User: The target is a YkgJ family cysteine cluster protein: MPRKAESKREDNFFGVCSRCKTSFGCCLGTRPPITQQRRKTIEEYLRNRGSQPVNAFSETEYIFPRENLKGYCIFHDMKTRECLIHSVKPETCVAGPITFDINRKTKKIEWHVKMEQICQLAGTVYDNKKALEQHLRSAKKEILTLVRELDAASLKAILKKDEPETFKIGEDTVEEGILDKLE

The starting design is a 70-residue minibinder: NAEFDRQLDEIDEKVAREDDPLFFDVGDRISREFRERTARGSGLSAAERREILRLAREAYREARERQRAR

Here is the predicted structure of the unmutated complex.
Amino acid sequence: MPRKAESKREDNFFGVCSRCKTSFGCCLGTRPPITQQRRKTIEEYLRNRGSQPVNAFSETEYIFPRENLKGYCIFHDMKTRECLIHSVKPETCVAGPITFDINRKTKKIEWHVKMEQICQLAGTVYDNKKALEQHLRSAKKEILTLVRELDAASLKAILKKDEPETFKIGEDTVEEGILDKLE
Amino acid sequence: NAEFDRQLDEIDEKVAREDDPLFFDVGDRISREFRERTARGSGLSAAERREILRLAREAYREARERQRAR
């Protein structure tokens, strides 16, 4: 349980995903990357709930949760449409609908919002400036943790996933250590 | 098609019950087939549904054979 109650208010949008009625598209084919630390946290969470987290992750291009035969994340409950690990979900799932790209020419990390067709929350977040600002701070924290911890091959792999279904909302200077991973 | 969904769900449940790395190939191959065929924005044709089921059954059988030979 976090010690600061105000940080829970910044994360209020995370609960809405379990009640998304439109597409569940963010659990379909997304293959969210995770840090080793988040993987350990997810495994501990599952163990503590009596679940066995044996073989839950793929390690082919980078570490991500395995998918069922229809391409849904194995943590997406097909019956309830809820995320079984919602409270410890991957960094990019916490950040959604915020996503990112790294522009090697400008040496900036770009912040993007998924289109409403992809994520129903995108319209809500974008239309409420205060909520957007609060969520963006949380999203940046999660994404920066991810890009700092991923190895070079993993980071390059996720940056190749080019989906023109976002629009840019900002950018920040990126650390030299992150840029060094990209050469 | 409800029958396609039922048959694929049955295989998905079998793979999940195995919880064995030898069966990961089934999931990886079939989810890729789904992604490739649905990425064009159209649904699956009847022929595509039959092919996906055939591939799923084949992949499951191959994984089962490797499991039993282990």

How does it sit on the target?

Model: Two binder helices lie against target loops. Binder Leu8, Ile11, Asp12 and Ile30 surround target Leu69, while binder Asp5 and Asp9 form salt bridges with target Lys70. Binder Phe24 rests against target Asn55 and Arg66. All structures and binding effects here are computed, not measured.

User: True or false: changing binder Asp19 to Glu and Phe24 to Asn leaves binding about equal?

Model: True, as predicted, so the starting design remains the parent. Glu19 keeps a backbone hydrogen bond to target Asn55 but loses contact with target Val54. Asn24 preserves the ring's contacts, and its amide adds a hydrogen bond to Asn55. Gains and losses may cancel.

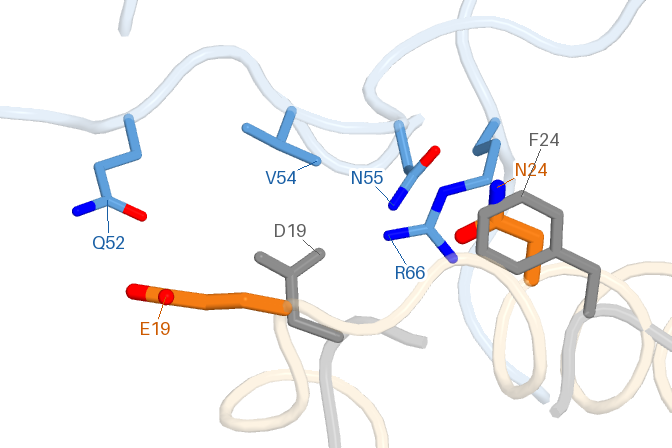
Phe24 to Asn and Asp19 to Glu near target Val54, Asn55 and Arg66, with old side chains gray, new ones orange and target residues blue. In every panel, a dashed line is a polar contact in that particular model; a bond that most other predictions lack is treated as absent in the text.

User: Were the binder to carry Asp12 to Thr and Asp28 to Pro, how would it fare?

Model: Likely worse than the parent. Asp12 hydrogen-bonds to target Leu69's backbone, and Asp28 pairs with target Arg66. The mutant has no reliable placement. Both links may suffer, and proline could disrupt the second helix.

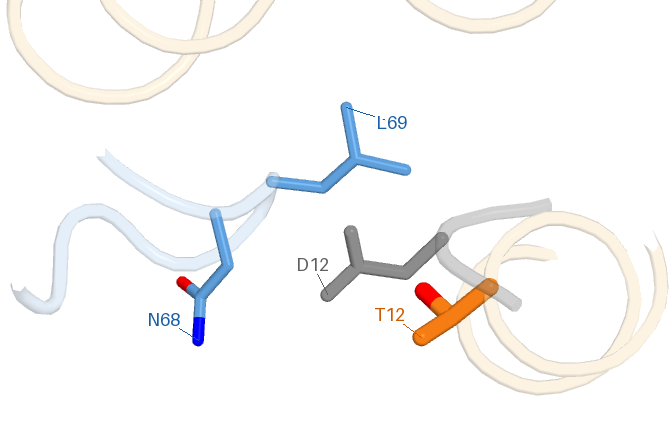
Asp12 to Thr beside target Asn68 and Leu69.

User: What happens with Ile11 to Trp, Asp20 to Tyr and Phe24 to Tyr?

Model: Binding probably deteriorates. Ile11 touches target Leu69, Asp20 grazes target Asn55, and Phe24 meets target Asn55 and Arg66. Larger side chains may crowd these loops, but the mutant's position is too uncertain to tell.

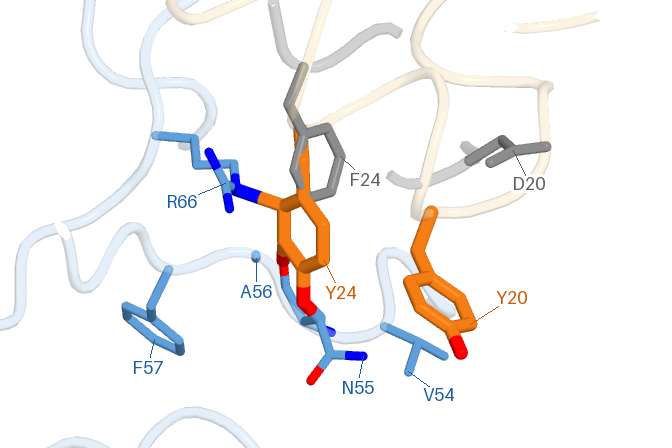
Phe24 to Tyr and Asp20 to Tyr near target Asn55 and Arg66.

User: Suppose Asp28 to Met and Arg35 to Glu are introduced. What happens to binding?

Model: It probably weakens, and no dependable pose emerges. Replacing Arg35 removes a positive charge near target Arg31, which seems helpful, but methionine cannot keep Asp28's salt bridge to target Arg66. That loss may outweigh the relief.

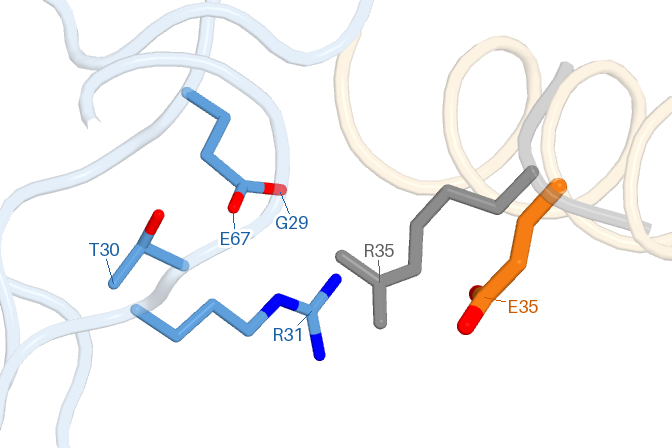
Arg35 to Glu, overlaid on the parent's pose, near target Arg31 and Glu67.

User: True or false: a mutant with Gly27 to Arg and Phe34 to Tyr binds about like the parent?

Model: False; it is predicted to bind better and becomes the parent. Gly27 only brushes target Leu69, whereas Arg27 lies against target Asn68 and Leu69. Tyr34 keeps the ring's contact with target Lys70, and binder Ser31 now meets Leu69 too. Fuller coverage of this loop may explain the gain.

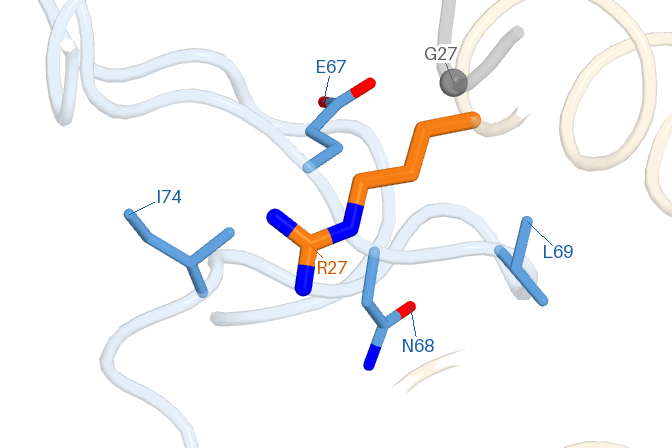
Gly27 to Arg beside target Glu67, Asn68 and Leu69.

User: How would the binder fare with Lys14 to Gln and Phe23 to Tyr?

Model: Likely better, and both changes carry forward. Neither position touches the target consistently before or after, so the contacts do not explain it.

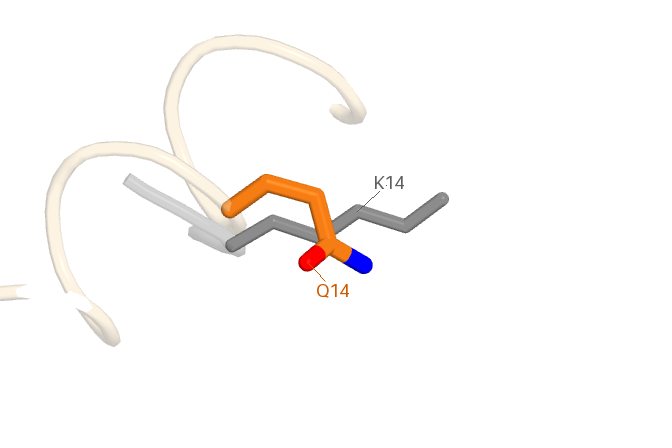
Lys14 to Gln, with no target residue close enough to draw.

User: What do Asp9 to Glu, Asp28 to Arg and Tyr34 to Phe do?

Model: Binding probably deteriorates sharply, leaving no trustworthy pose. In the parent, Asp9 and Tyr34 both engage target Lys70, while Asp28 now lacks a steady partner. Disturbing that lysine's surroundings or reversing the charge at 28 could be responsible.

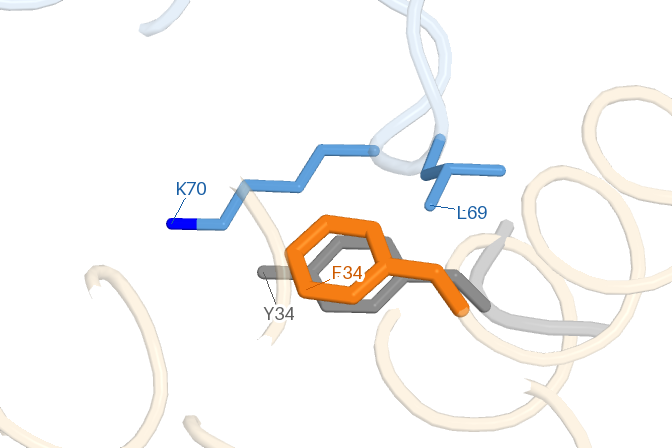
Tyr34 to Phe near target Leu69 and Lys70.

User: Suppose the changes are Ile11 to Lys and Ile30 to Val. What follows?

Model: Binding likely weakens greatly. Both isoleucines press against target Leu69. The mutant's contacts are uncertain, but adding charge and trimming a side chain plausibly spoil the leucine's hydrophobic cradle.

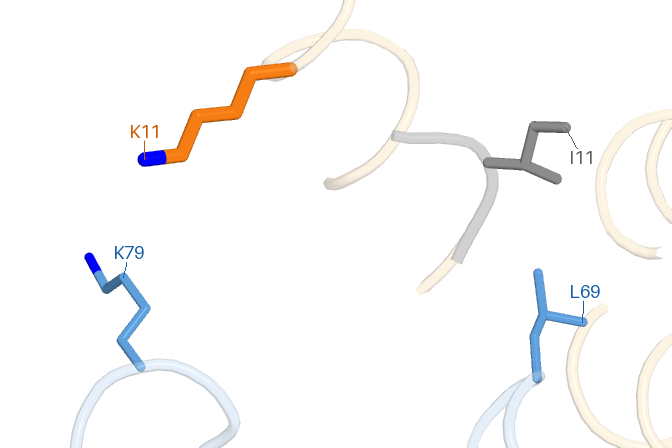
Ile11 to Lys, overlaid on the parent's pose, near target Leu69 and Lys79.

User: True or false: Asp19 to Gly, Pro21 to Leu and Arg27 to Leu leave binding about equal?

Model: False; predicted binding is far worse, with no settled placement. Asp19 hydrogen-bonds to the backbone of target Val54 and Asn55, Pro21 skims Asn55, and Arg27 covers target Asn68 and Leu69. Glycine cannot supply side-chain hydrogen bonds, though the effect cannot be pinned on one change.

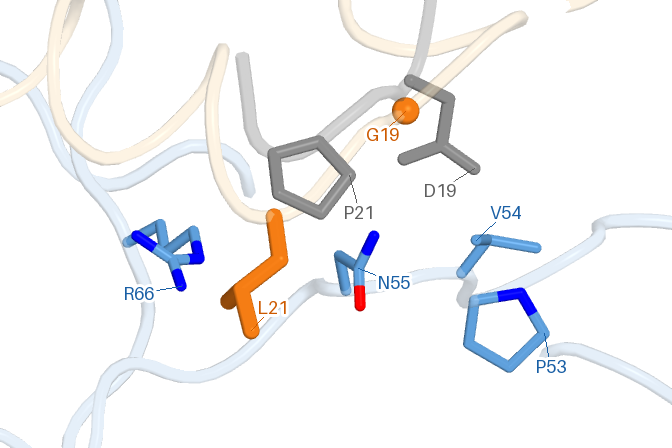
Asp19 to Gly and Pro21 to Leu near target Pro53, Val54 and Asn55.

User: Were the binder to carry only Phe24 to Leu, how would it fare?

Model: Likely worse than the parent. Phe24 spans target Asn55 and Arg66, while the smaller Leu24 reaches only Arg66. Losing Asn55 may matter in this pose, since the earlier Asn24 mutant keeps that contact and holds level.

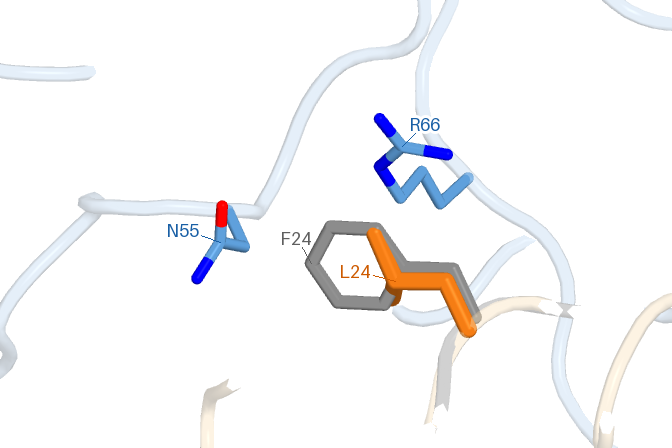
Phe24 to Leu beside target Asn55 and Arg66.

User: What happens with Asp12 to Ile, Ser31 to Phe and Tyr34 to Gln?

Model: Binding probably falls steeply. Asp12 and Ser31 both hydrogen-bond with target Leu69's backbone, and Tyr34 leans on target Lys70. The mutant cannot be placed confidently, but isoleucine lacks aspartate's bonding group, and phenylalanine may obstruct the close backbone approach at 31.

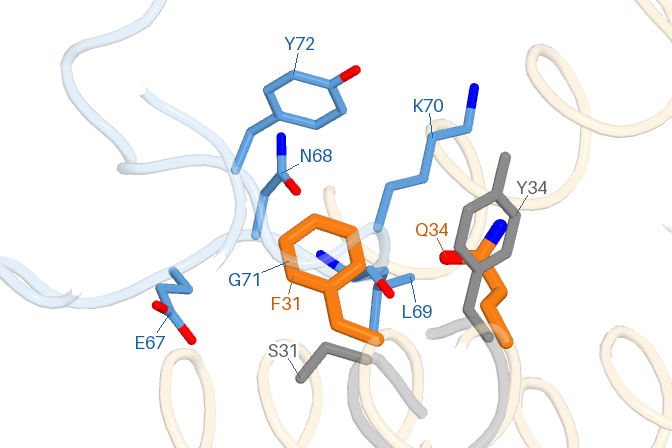
Ser31 to Phe and Tyr34 to Gln, overlaid on the parent's pose, near target Leu69 and Lys70.

User: Suppose Pro21 to Ala is introduced. How does binding respond?

Model: It likely improves, making this the parent. Ala21 loses proline's faint contact with target Asn55, and the binder shifts. The backbones of binder Ala16 and Arg17 gain hydrogen bonds to Asn55, with Ala16 also reaching target Arg66. Binder Asp9 releases target Lys70, and binder Asp19 leaves target Val54. Removing proline's rigid ring may let the neighbouring binder loop settle differently.

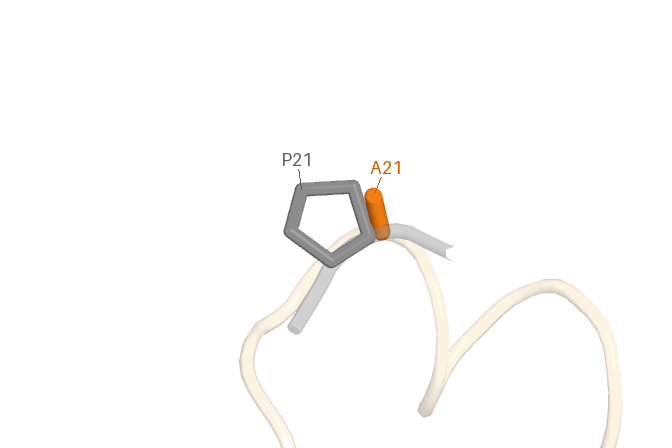
Pro21 to Ala, with the old binder overlaid on the new pose and no target residue near enough to draw.

User: True or false: Asp12 to Ala with Phe24 to Leu roughly matches the parent?

Model: False; it is expected to bind far worse, and its pose is unresolved. Phe24 now contacts target Arg31, Ser58, Thr60 and Phe64, while Asp12 still holds target Leu69's backbone. Alanine cannot make that side-chain hydrogen bond, a plausible cause.

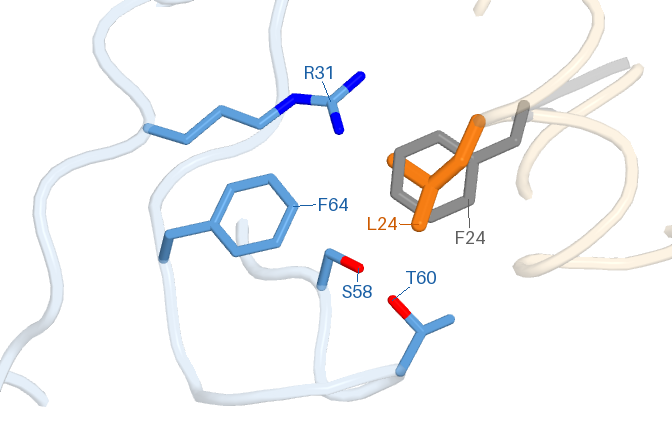
Phe24 to Leu among target Arg31, Ser58, Thr60 and Phe64.

User: How would Leu22 to Ile with Phe24 to Leu fare?

Model: Likely better, and this mutant becomes the parent. Position 22 has no steady contact either way, and Leu24 retains only target Thr60, so the contacts leave the gain unexplained. Leucine's effect at 24 apparently depends on pose or neighbours, which casts more suspicion on Ala12 in the previous mutant.

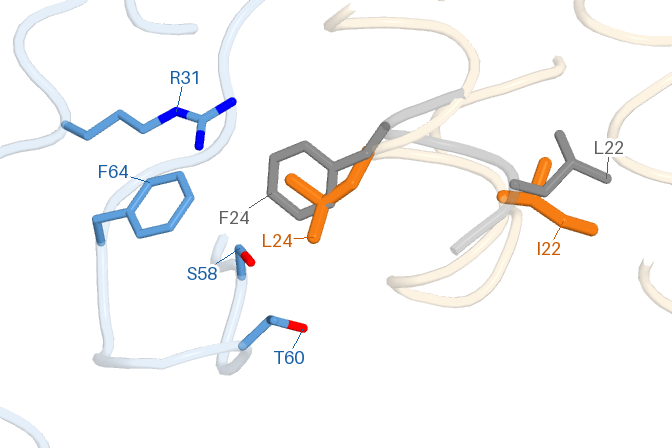
Phe24 to Leu and Leu22 to Ile, with target Arg31, Ser58, Thr60 and Phe64.

User: What happens when the binder carries Ala16 to Leu?

Model: Binding probably stays level, so the parent keeps alanine. Both residues bond to target Asn55 and Arg66 through their backbone. Leucine adds packing against target Arg66 and Ile74 without evident benefit.

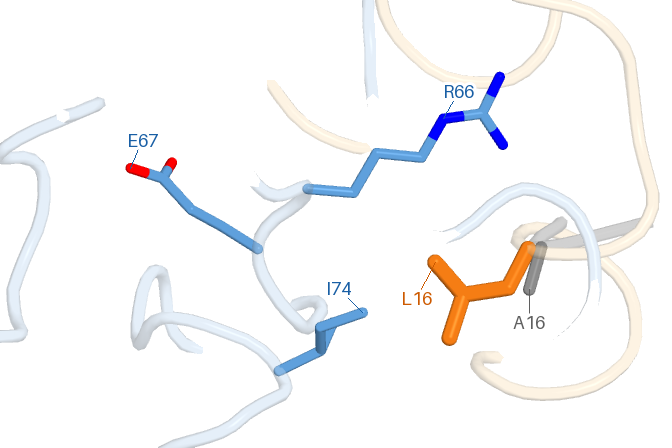
Ala16 to Leu near target Arg66, Glu67 and Ile74.

User: Suppose the binder takes Asp12 to Glu, Arg17 to Ile and Arg27 to Gln. What then?

Model: Binding likely improves, and all three carry forward. Glu12 and Ile17 preserve their predecessors' contacts. Gln27 gives up a salt bridge with target Glu67, but replaces a like-charge encounter with target Arg31 with a hydrogen bond. It also bonds to target Asn68's backbone and touches target Leu69. Relieved repulsion is plausible, although no mutant isolates it.

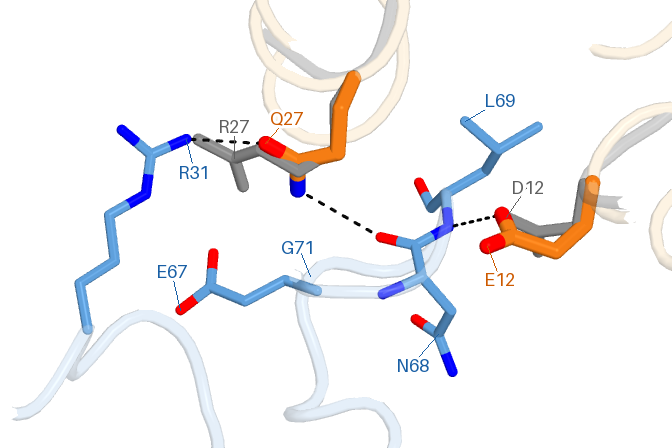
Arg27 to Gln and Asp12 to Glu near target Arg31, Glu67, Asn68 and Leu69.

User: Which design comes out best overall?

Model: That latest mutant, predicted to bind far better than the start, with a confidently modelled interface: NAEFDRQLDEIEEQVAIEDDAIYLDVQDRISREYRERTARGSGLSAAERREILRLAREAYREARERQRAR

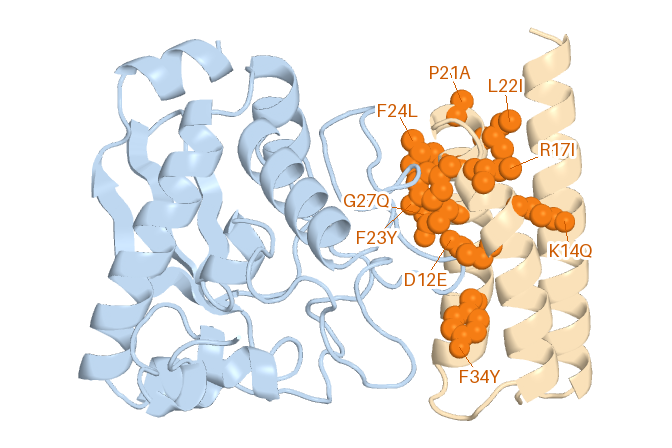
The whole final complex, with the target pale blue, the binder pale orange and side chains that differ from the start as orange spheres.

User: What does this target want from a binder?

Model: The predictions favor hydrophobic side chains at binder positions 8, 11 and 30 around target Leu69, with an acidic residue at 12 and a small one at 31 engaging its backbone. Binder Asp5 and Tyr34 hold target Lys70. Neutral, polar Gln27 and acidic Asp28 suit target Arg31. In the final pose, binder Asp20 bonds to target Ser58, Thr60 and Arg66, binder Tyr23 lies against that arginine, and binder positions 16 to 18 contribute through their backbone.

They also prefer alanine to proline at 21, while the choice at 24 depends on context. They disfavor losing the acid at 12, adding charge or bulk at 11, enlarging 31 and replacing Asp28, though each warning rests on mutants with several changes.